# Changing a minibinder against an IS200/IS605 family transposase

The target is an IS200/IS605 family transposase from a Planctomycetota bacterium.

Target sequence: MAHTYTRILIHMVFATIERSPLIHAELKPSLHAYMAGTVRNLGPHLYALNGVDDHCHLILDLPPKLALADFANQLKASTTKWVKKEHGADFGWQRGYGAFSMNQESLSRAVRYVETQEEHHKQTTFRDELESFVRLHGMEADPEFIDGEWKRA

Starting binder: SKEEEEALEYGIEMAKELVEKAKKKNPEKARLFAIVLRYYLRKGDDKRFHSVLEELFLFVISN

Predicted complex (target, then binder):
């Protein structure tokens, strides 16, 4: 217990139930402020929290005594209760979450990624048409895109 | 900008990881995600790259 030193950096993602756009622009700032306070009260150090109308990203350092699943469940439960009480609206999170560990060298880039979330979602028309989009643009026939270098412009 | 470059670098690393996770769930959709992500990355269309990457995050964490 005394003399335990950890660095457990986590990128966590979770979504509203059915990806319904429940986090309206009017709700978002106060929800994020409430979530940040809840994260700190539960123990993690919060580096970034952001999201859009149907999901959230967090970058955090998880204390070694806090089970990740317990943290996620407590954060979701607390925020659901708070939204229903303060806004009187249907609100819920989808069951489950993503949690991805990172090294210290990735932290600043991960924070930048999370801080730019609204820009990431401006082009959401693609989300339901993936297969049709690939066919339409002829991507299936081009071996460079099939056979996998992650090559920047 | 430096912020945009750092976000893109992280996004590329996450895209690689999430495609591998998605293969376990649905290999056909994982292949399509990878094709589209590589296409936009190569074209320098960072906004569409990030948009598709966010869809991949949500695909991977869904039931």
């Amino acid at each position: 217990m005394a003399h335990t030193y950890t660095r457990i950096l986590i990128h966590m993602v979770f979504a509203t139930i059915e990806r319904s756009p429940l986090i309206h622009a009017e709700l978002k700032p106060s929800l994020h402020a409430y979530m940040a306070g809840t994260v700190r009260n539960l123990g993690p150090h919060l580096y970034a929290l952001n999201g859009v109308d149907d999901h959230c990203h967090l970058i955090l350092d998880l204390p070694p005594k806090l089970a990740l699943a317990d943290f996620a469940n407590q954060l979701k439960a607390s925020t659901t209760k708070w939204v229903k009480k303060e806004h009187g609206a249907d609100f819920g999170w989808q069951r489950g979450y993503g949690a991805f560990s990172m090294n210290q060298e990735s932290l600043s880039r991960a924070v930048r990624y999370v801080e730019t979330q609204e820009e990431h979602h401006k082009q959401t028309t693609f989300r339901d048409e993936l297969e049709s989009f690939v066919r339409l643009h002829g991507m299936e026939a081009d071996p460079e895109f099939i056979d996998g270098e992650w090559k920047r412009a | 900008s430096k912020e945009e470059e750092e976000a893109l670098e992280y996004g590329i690393e996450m895209a690689k990881e999430l495609v591998e996770k998605a293969k376990k769930k649905n290999p056909e959709k994982a292949r399509l995600f990878a094709i589209v992500l590589r296409y936009y990355l190569r074209k320098g269309d960072d906004k569409r790259f990030h948009s598709v990457l966010e869809e991949l995050f949500l695909f991977v964490i869904s039931n």

All structures and effects on binding here are computed predictions, not measurements.

1. With R48K, the binder may well bind more avidly, the model predicts. Its R48, on helix 3, rests against the target's Q123, which lysine only grazes while keeping the positive charge. The binder's helix 2 also loses contact with target I146, so the contacts offer no clear reason for the gain. This mutant becomes the running best.

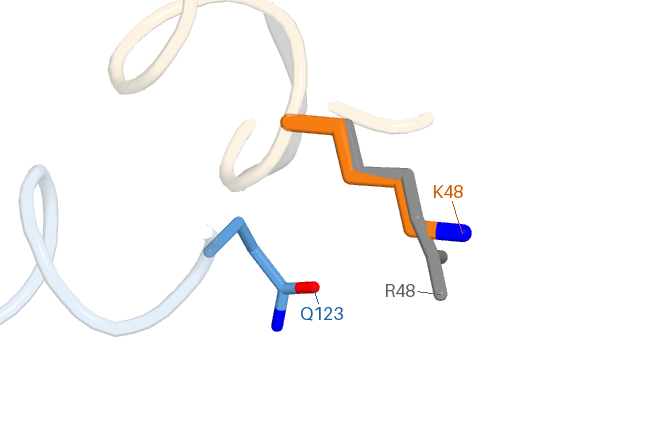
R48K beside target Q123, with the old side chain in gray, the new one in orange and the target in blue. Here and below, any dashes link polar atoms that lie close in one sampled model; the discussion ignores those that don't recur across predictions.

2. The mutant with H50F and E54D leaves predicted binding about the same. On helix 3, F50 still meets target Y113 but leaves H120. The shorter acid at 54 keeps hydrogen bonds to target H55 and H57 and loses those to Y113, Q117 and H121, which may therefore be dispensable, unless F50 compensates. Neither change is kept.

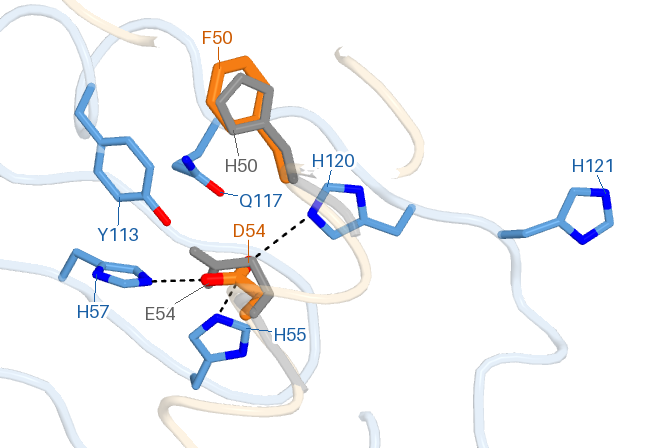
H50F and E54D with target H55, H57, Y113, Q117, H120 and H121.

3. Given R38K, the model expects diminished binding. R38, on helix 2, hydrogen-bonds to the backbone of target F145 and lies along G148, E149 and W150. Lysine bonds to the G148 backbone instead and leaves E149. Both are positive, so arginine's reach and flat guanidinium group probably matter beyond charge. R38 stays.

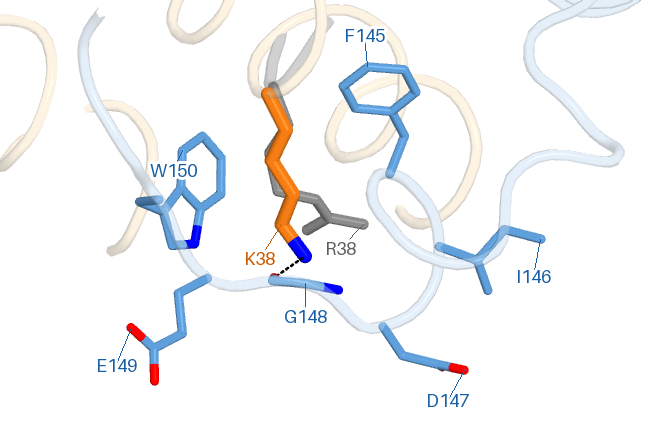
R38K with the target stretch from F145 to W150.

4. If the binder takes R38I and E54R, its complex is predicted to form far less readily. Isoleucine's side chain cannot hydrogen-bond to target F145. R54 trades the glutamate's hydrogen bonds for a salt bridge with the target's D54, and brings positive charge close to target R19. Either change could hurt, and both are dropped.

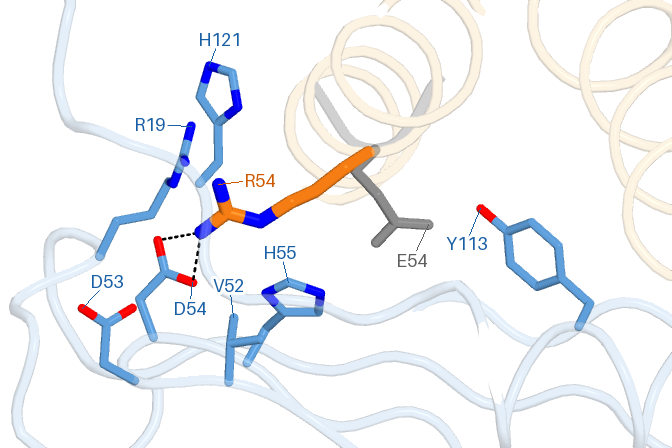
E54R among target R19, D54, H55, Y113 and H121.

5. The K16Q and S62Y variant is predicted to bind better. On helix 1, Q16 touches target W150 as lysine did. At the end of helix 3, serine had no stable partner, whereas tyrosine reaches target A15, Q94 and G96 and hydrogen-bonds to the A15 and G96 backbones. That foothold is a plausible explanation, though neither change is tested alone. Both join the running best.

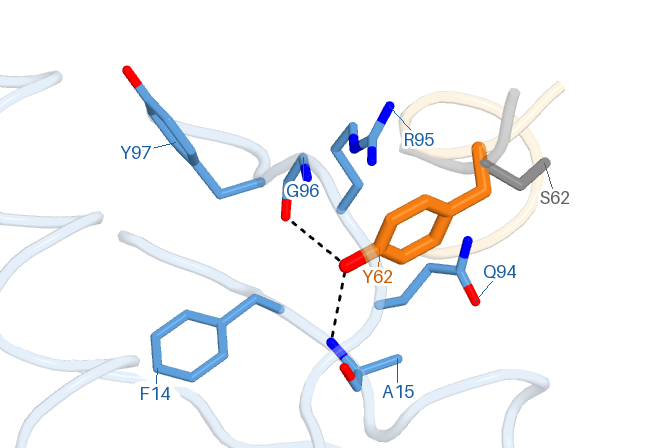
S62Y with target A15, Q94, G96 and their neighbors.

6. With A7T, the modelled binder may well bind less avidly. A7, on helix 1, sits against target R112 and Y113, and threonine keeps only Y113. Despite new contacts elsewhere, a larger, branched side chain seems to fit this spot poorly. Alanine stays.

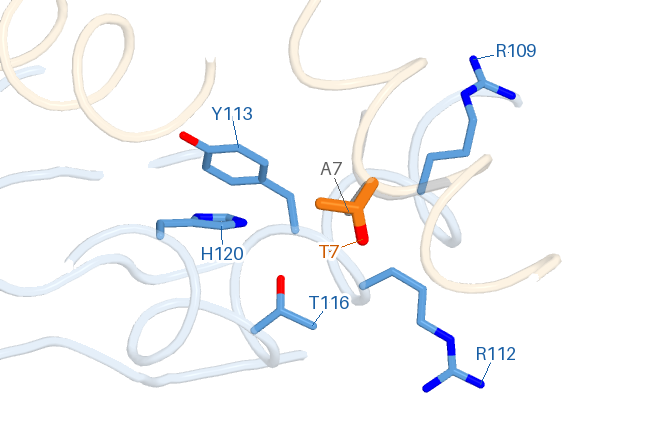
A7T near target R109, R112, Y113 and T116.

7. For mutant F57G, predicted binding is greatly diminished. The binder's F57, on helix 3, nestles among target H11, V13, H57, F100 and Y113. Glycine removes the ring and tends to destabilize helices, and the model can no longer place the binder reliably. F57 looks like an anchor and is retained.

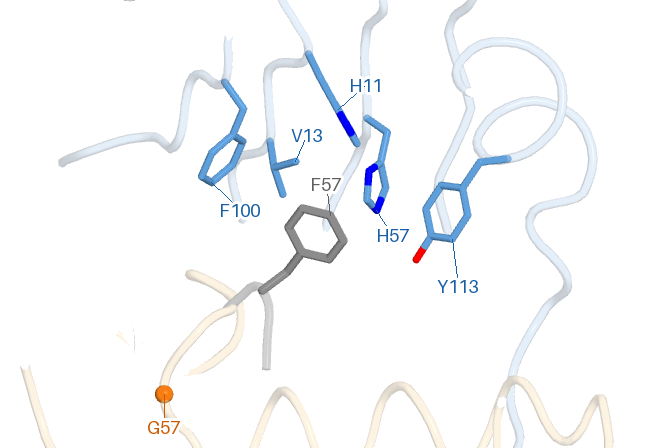
F57G laid onto the earlier design's pose, with target H11, V13, H57, F100 and Y113.

8. Given L18A and L53A, the model expects much weaker binding. L18 on helix 1 touches target F100, L53 on helix 3 touches target Y113, and neither alanine holds a steady contact. The binder's F57 also loses target H11, V13 and H57, suggesting that one or both leucines help seat its ring. Both leucines stay.

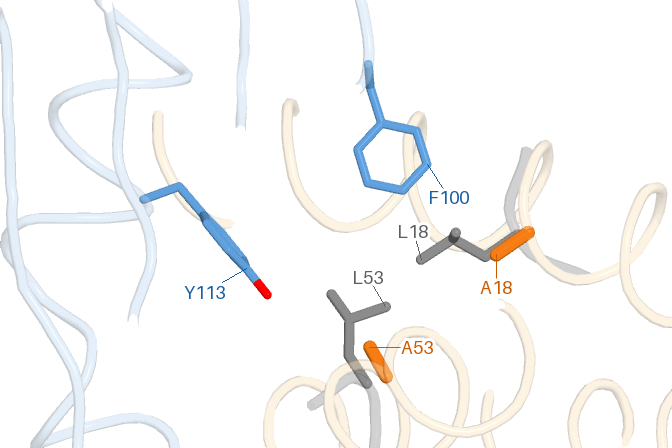
L18A and L53A with target F100 and Y113.

9. If the binder takes I35V and I61W, its complex is expected to form less readily. On helix 2, the smaller valine loses target V134. On helix 3, tryptophan leaves target V13 and spreads onto F14, A15 and G96, while the binder's Y62 loses its hydrogen bonds there. The bulky ring may be displacing its neighbor. Neither change is kept.

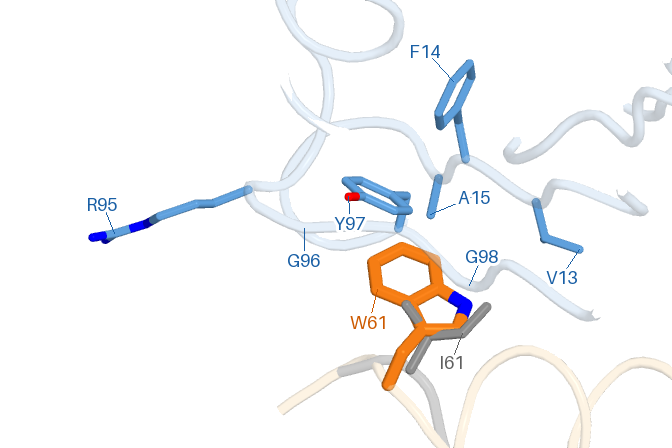
I61W with target V13 to A15 and R95 to G98.

10. The I35N and Y40L variant probably binds better, according to the model. Both positions lie on helix 2. Asparagine exchanges isoleucine's contacts with target V134, M139, F145 and I146 for F133, while position 40 moves from target F133 to E129. Giving up hydrophobic contacts usually costs something, so these shifts do not readily explain the gain. Both changes enter the running best.

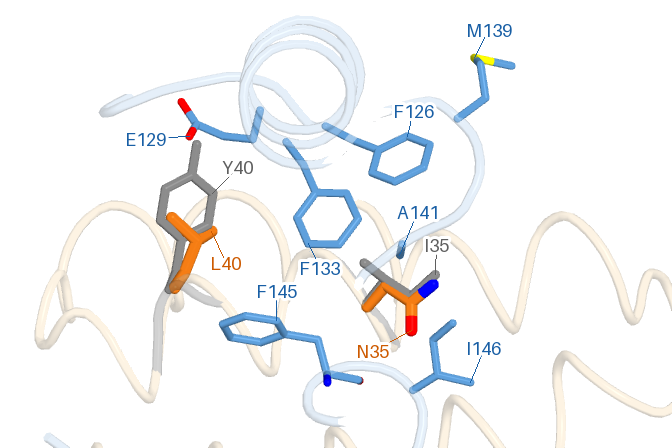
I35N and Y40L with target E129, F133, M139, F145 and I146.

11. With R38F and I61E, the binder is expected to bind far less avidly. F38 touches target F145 and W150 but lacks arginine's hydrogen bond. E61 gains a bond to the backbone of target G98, yet loses V13 and puts a charge where a hydrophobic group sat. Either could be costly, and the running best stands.

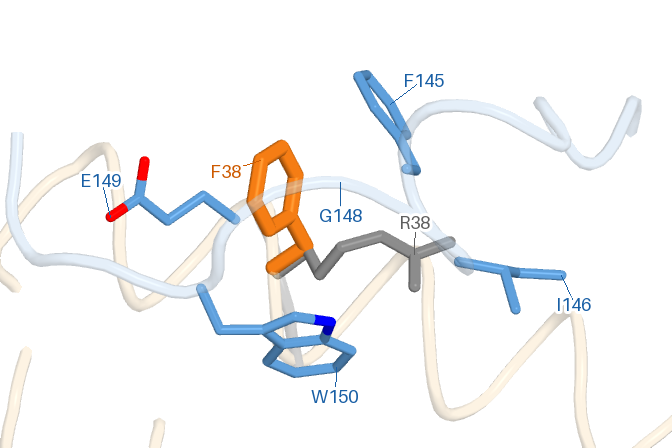
R38F with target F145, I146, G148, E149 and W150.

12. The mutant with R42F and L58F shows diminished binding in the prediction. R42, on helix 2, hydrogen-bonds to the backbones of target E144 and E149; phenylalanine gives these up and contacts A153 instead. On helix 3, F58 adds target V13 and A15 to leucine's R19 and H55. The lost bonds may outweigh the added packing. Both changes are dropped.

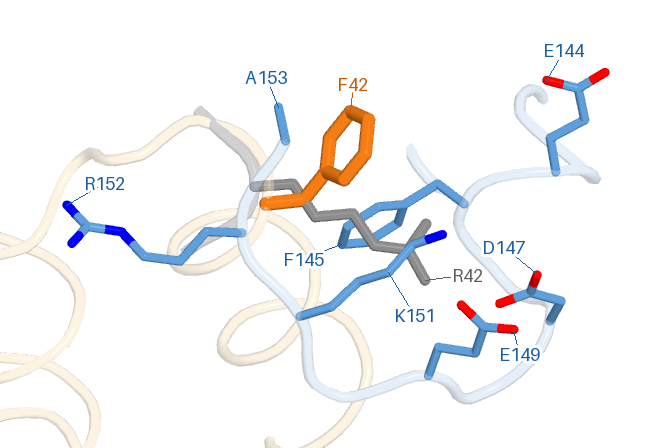
R42F with target E144, F145, E149, K151 and A153.

13. Given Y39L and V52L, the model expects essentially unaltered binding. On helix 2, L39 keeps target F133 and F145 but loses H137. On helix 3, L52 only brushes target F126, where valine met both F126 and E129. These positions seem to allow some hydrophobic variation, but the running best is unchanged.

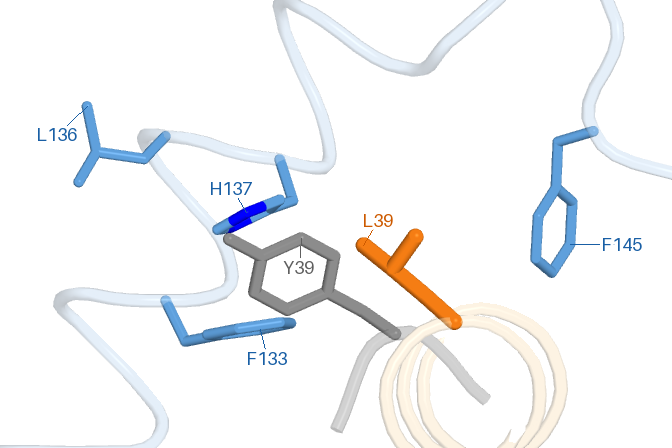
Y39L with target F133, L136, H137 and F145.

14. If the binder takes E6D and F33V, its complex is predicted to form about as readily. D6, on helix 1, still offers a negative charge to target R109 and R112. V33, on helix 2, keeps target F126 and adds L130. Each preserves its position's broad chemistry, which may explain the tie. Neither is carried forward.

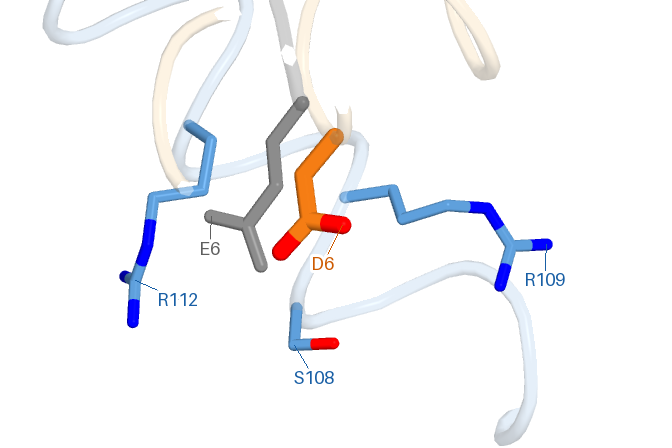
E6D with target S108, R109 and R112.

15. The L41F and E54Q variant is predicted to bind worse. On helix 2, F41 still lies against target W150, K151 and R152 but loses the backbone hydrogen bond to A153, and helix 1 loses contacts with target R152. Q54 keeps glutamate's hydrogen-bond partners without its charge. Disturbance of the target's tail or the missing charge could be responsible. Neither change is kept.

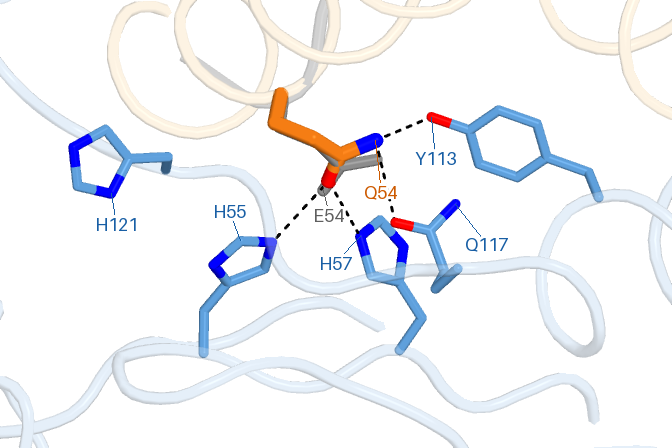
E54Q with target H55, H57, Y113, Q117 and H121.

16. With A7V and I61Q, the modelled binder may well bind far less avidly. V7 keeps target R112 and Y113, though the binder's neighboring E6 loses R112. Polar Q61 retains target Y97 but loses V13 and G98. Branching at 7 and lost hydrophobic packing at 61 both echo earlier mutants, but their effects cannot be separated here. Both changes are dropped.

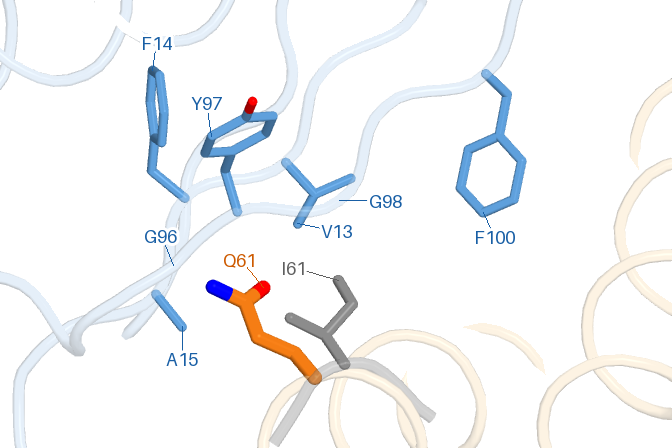
I61Q with target V13, Y97, G98 and their neighbors.

The overall best is mutant 10, which carries K16Q, I35N, Y40L, R48K and S62Y. It is predicted to bind far better than the start, with a confidently modelled interface.

Final binder: SKEEEEALEYGIEMAQELVEKAKKKNPEKARLFANVLRYLLRKGDDKKFHSVLEELFLFVIYN

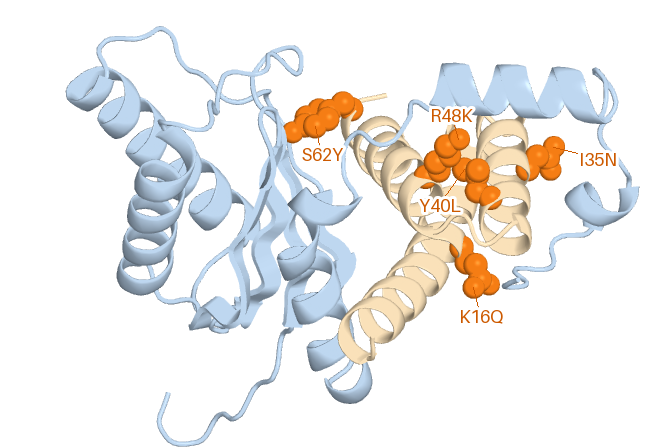
The final complex, with the target in pale blue, the binder in pale orange and side chains that differ from the start as orange spheres.

Against the target's strands, the predictions favor a hydrophobic cluster on the binder: an aromatic F57, apparently supported by L18 and L53, and isoleucine at 61. Tryptophan, glutamate and glutamine at 61 all lose target V13 and fare worse, though each comes with another change. Tyrosine at 62, introduced with Q16, extends this face to the target's backbone. An acid appears to suit binder position 54, beside target H55 and H57.

Along the target's tail, the predictions favor binder R38, where even lysine falls short, and less certainly R42 and L41, all of which hydrogen-bond to the target's backbone. Elsewhere on the binder they favor a small alanine at 7, lysine at 48, and N35 with L40, while positions 6, 33, 39 and 52 seem to tolerate broadly similar side chains. They argue against shrinking the hydrophobic cluster, enlarging position 7, replacing R38, or placing positive charge beside target R19.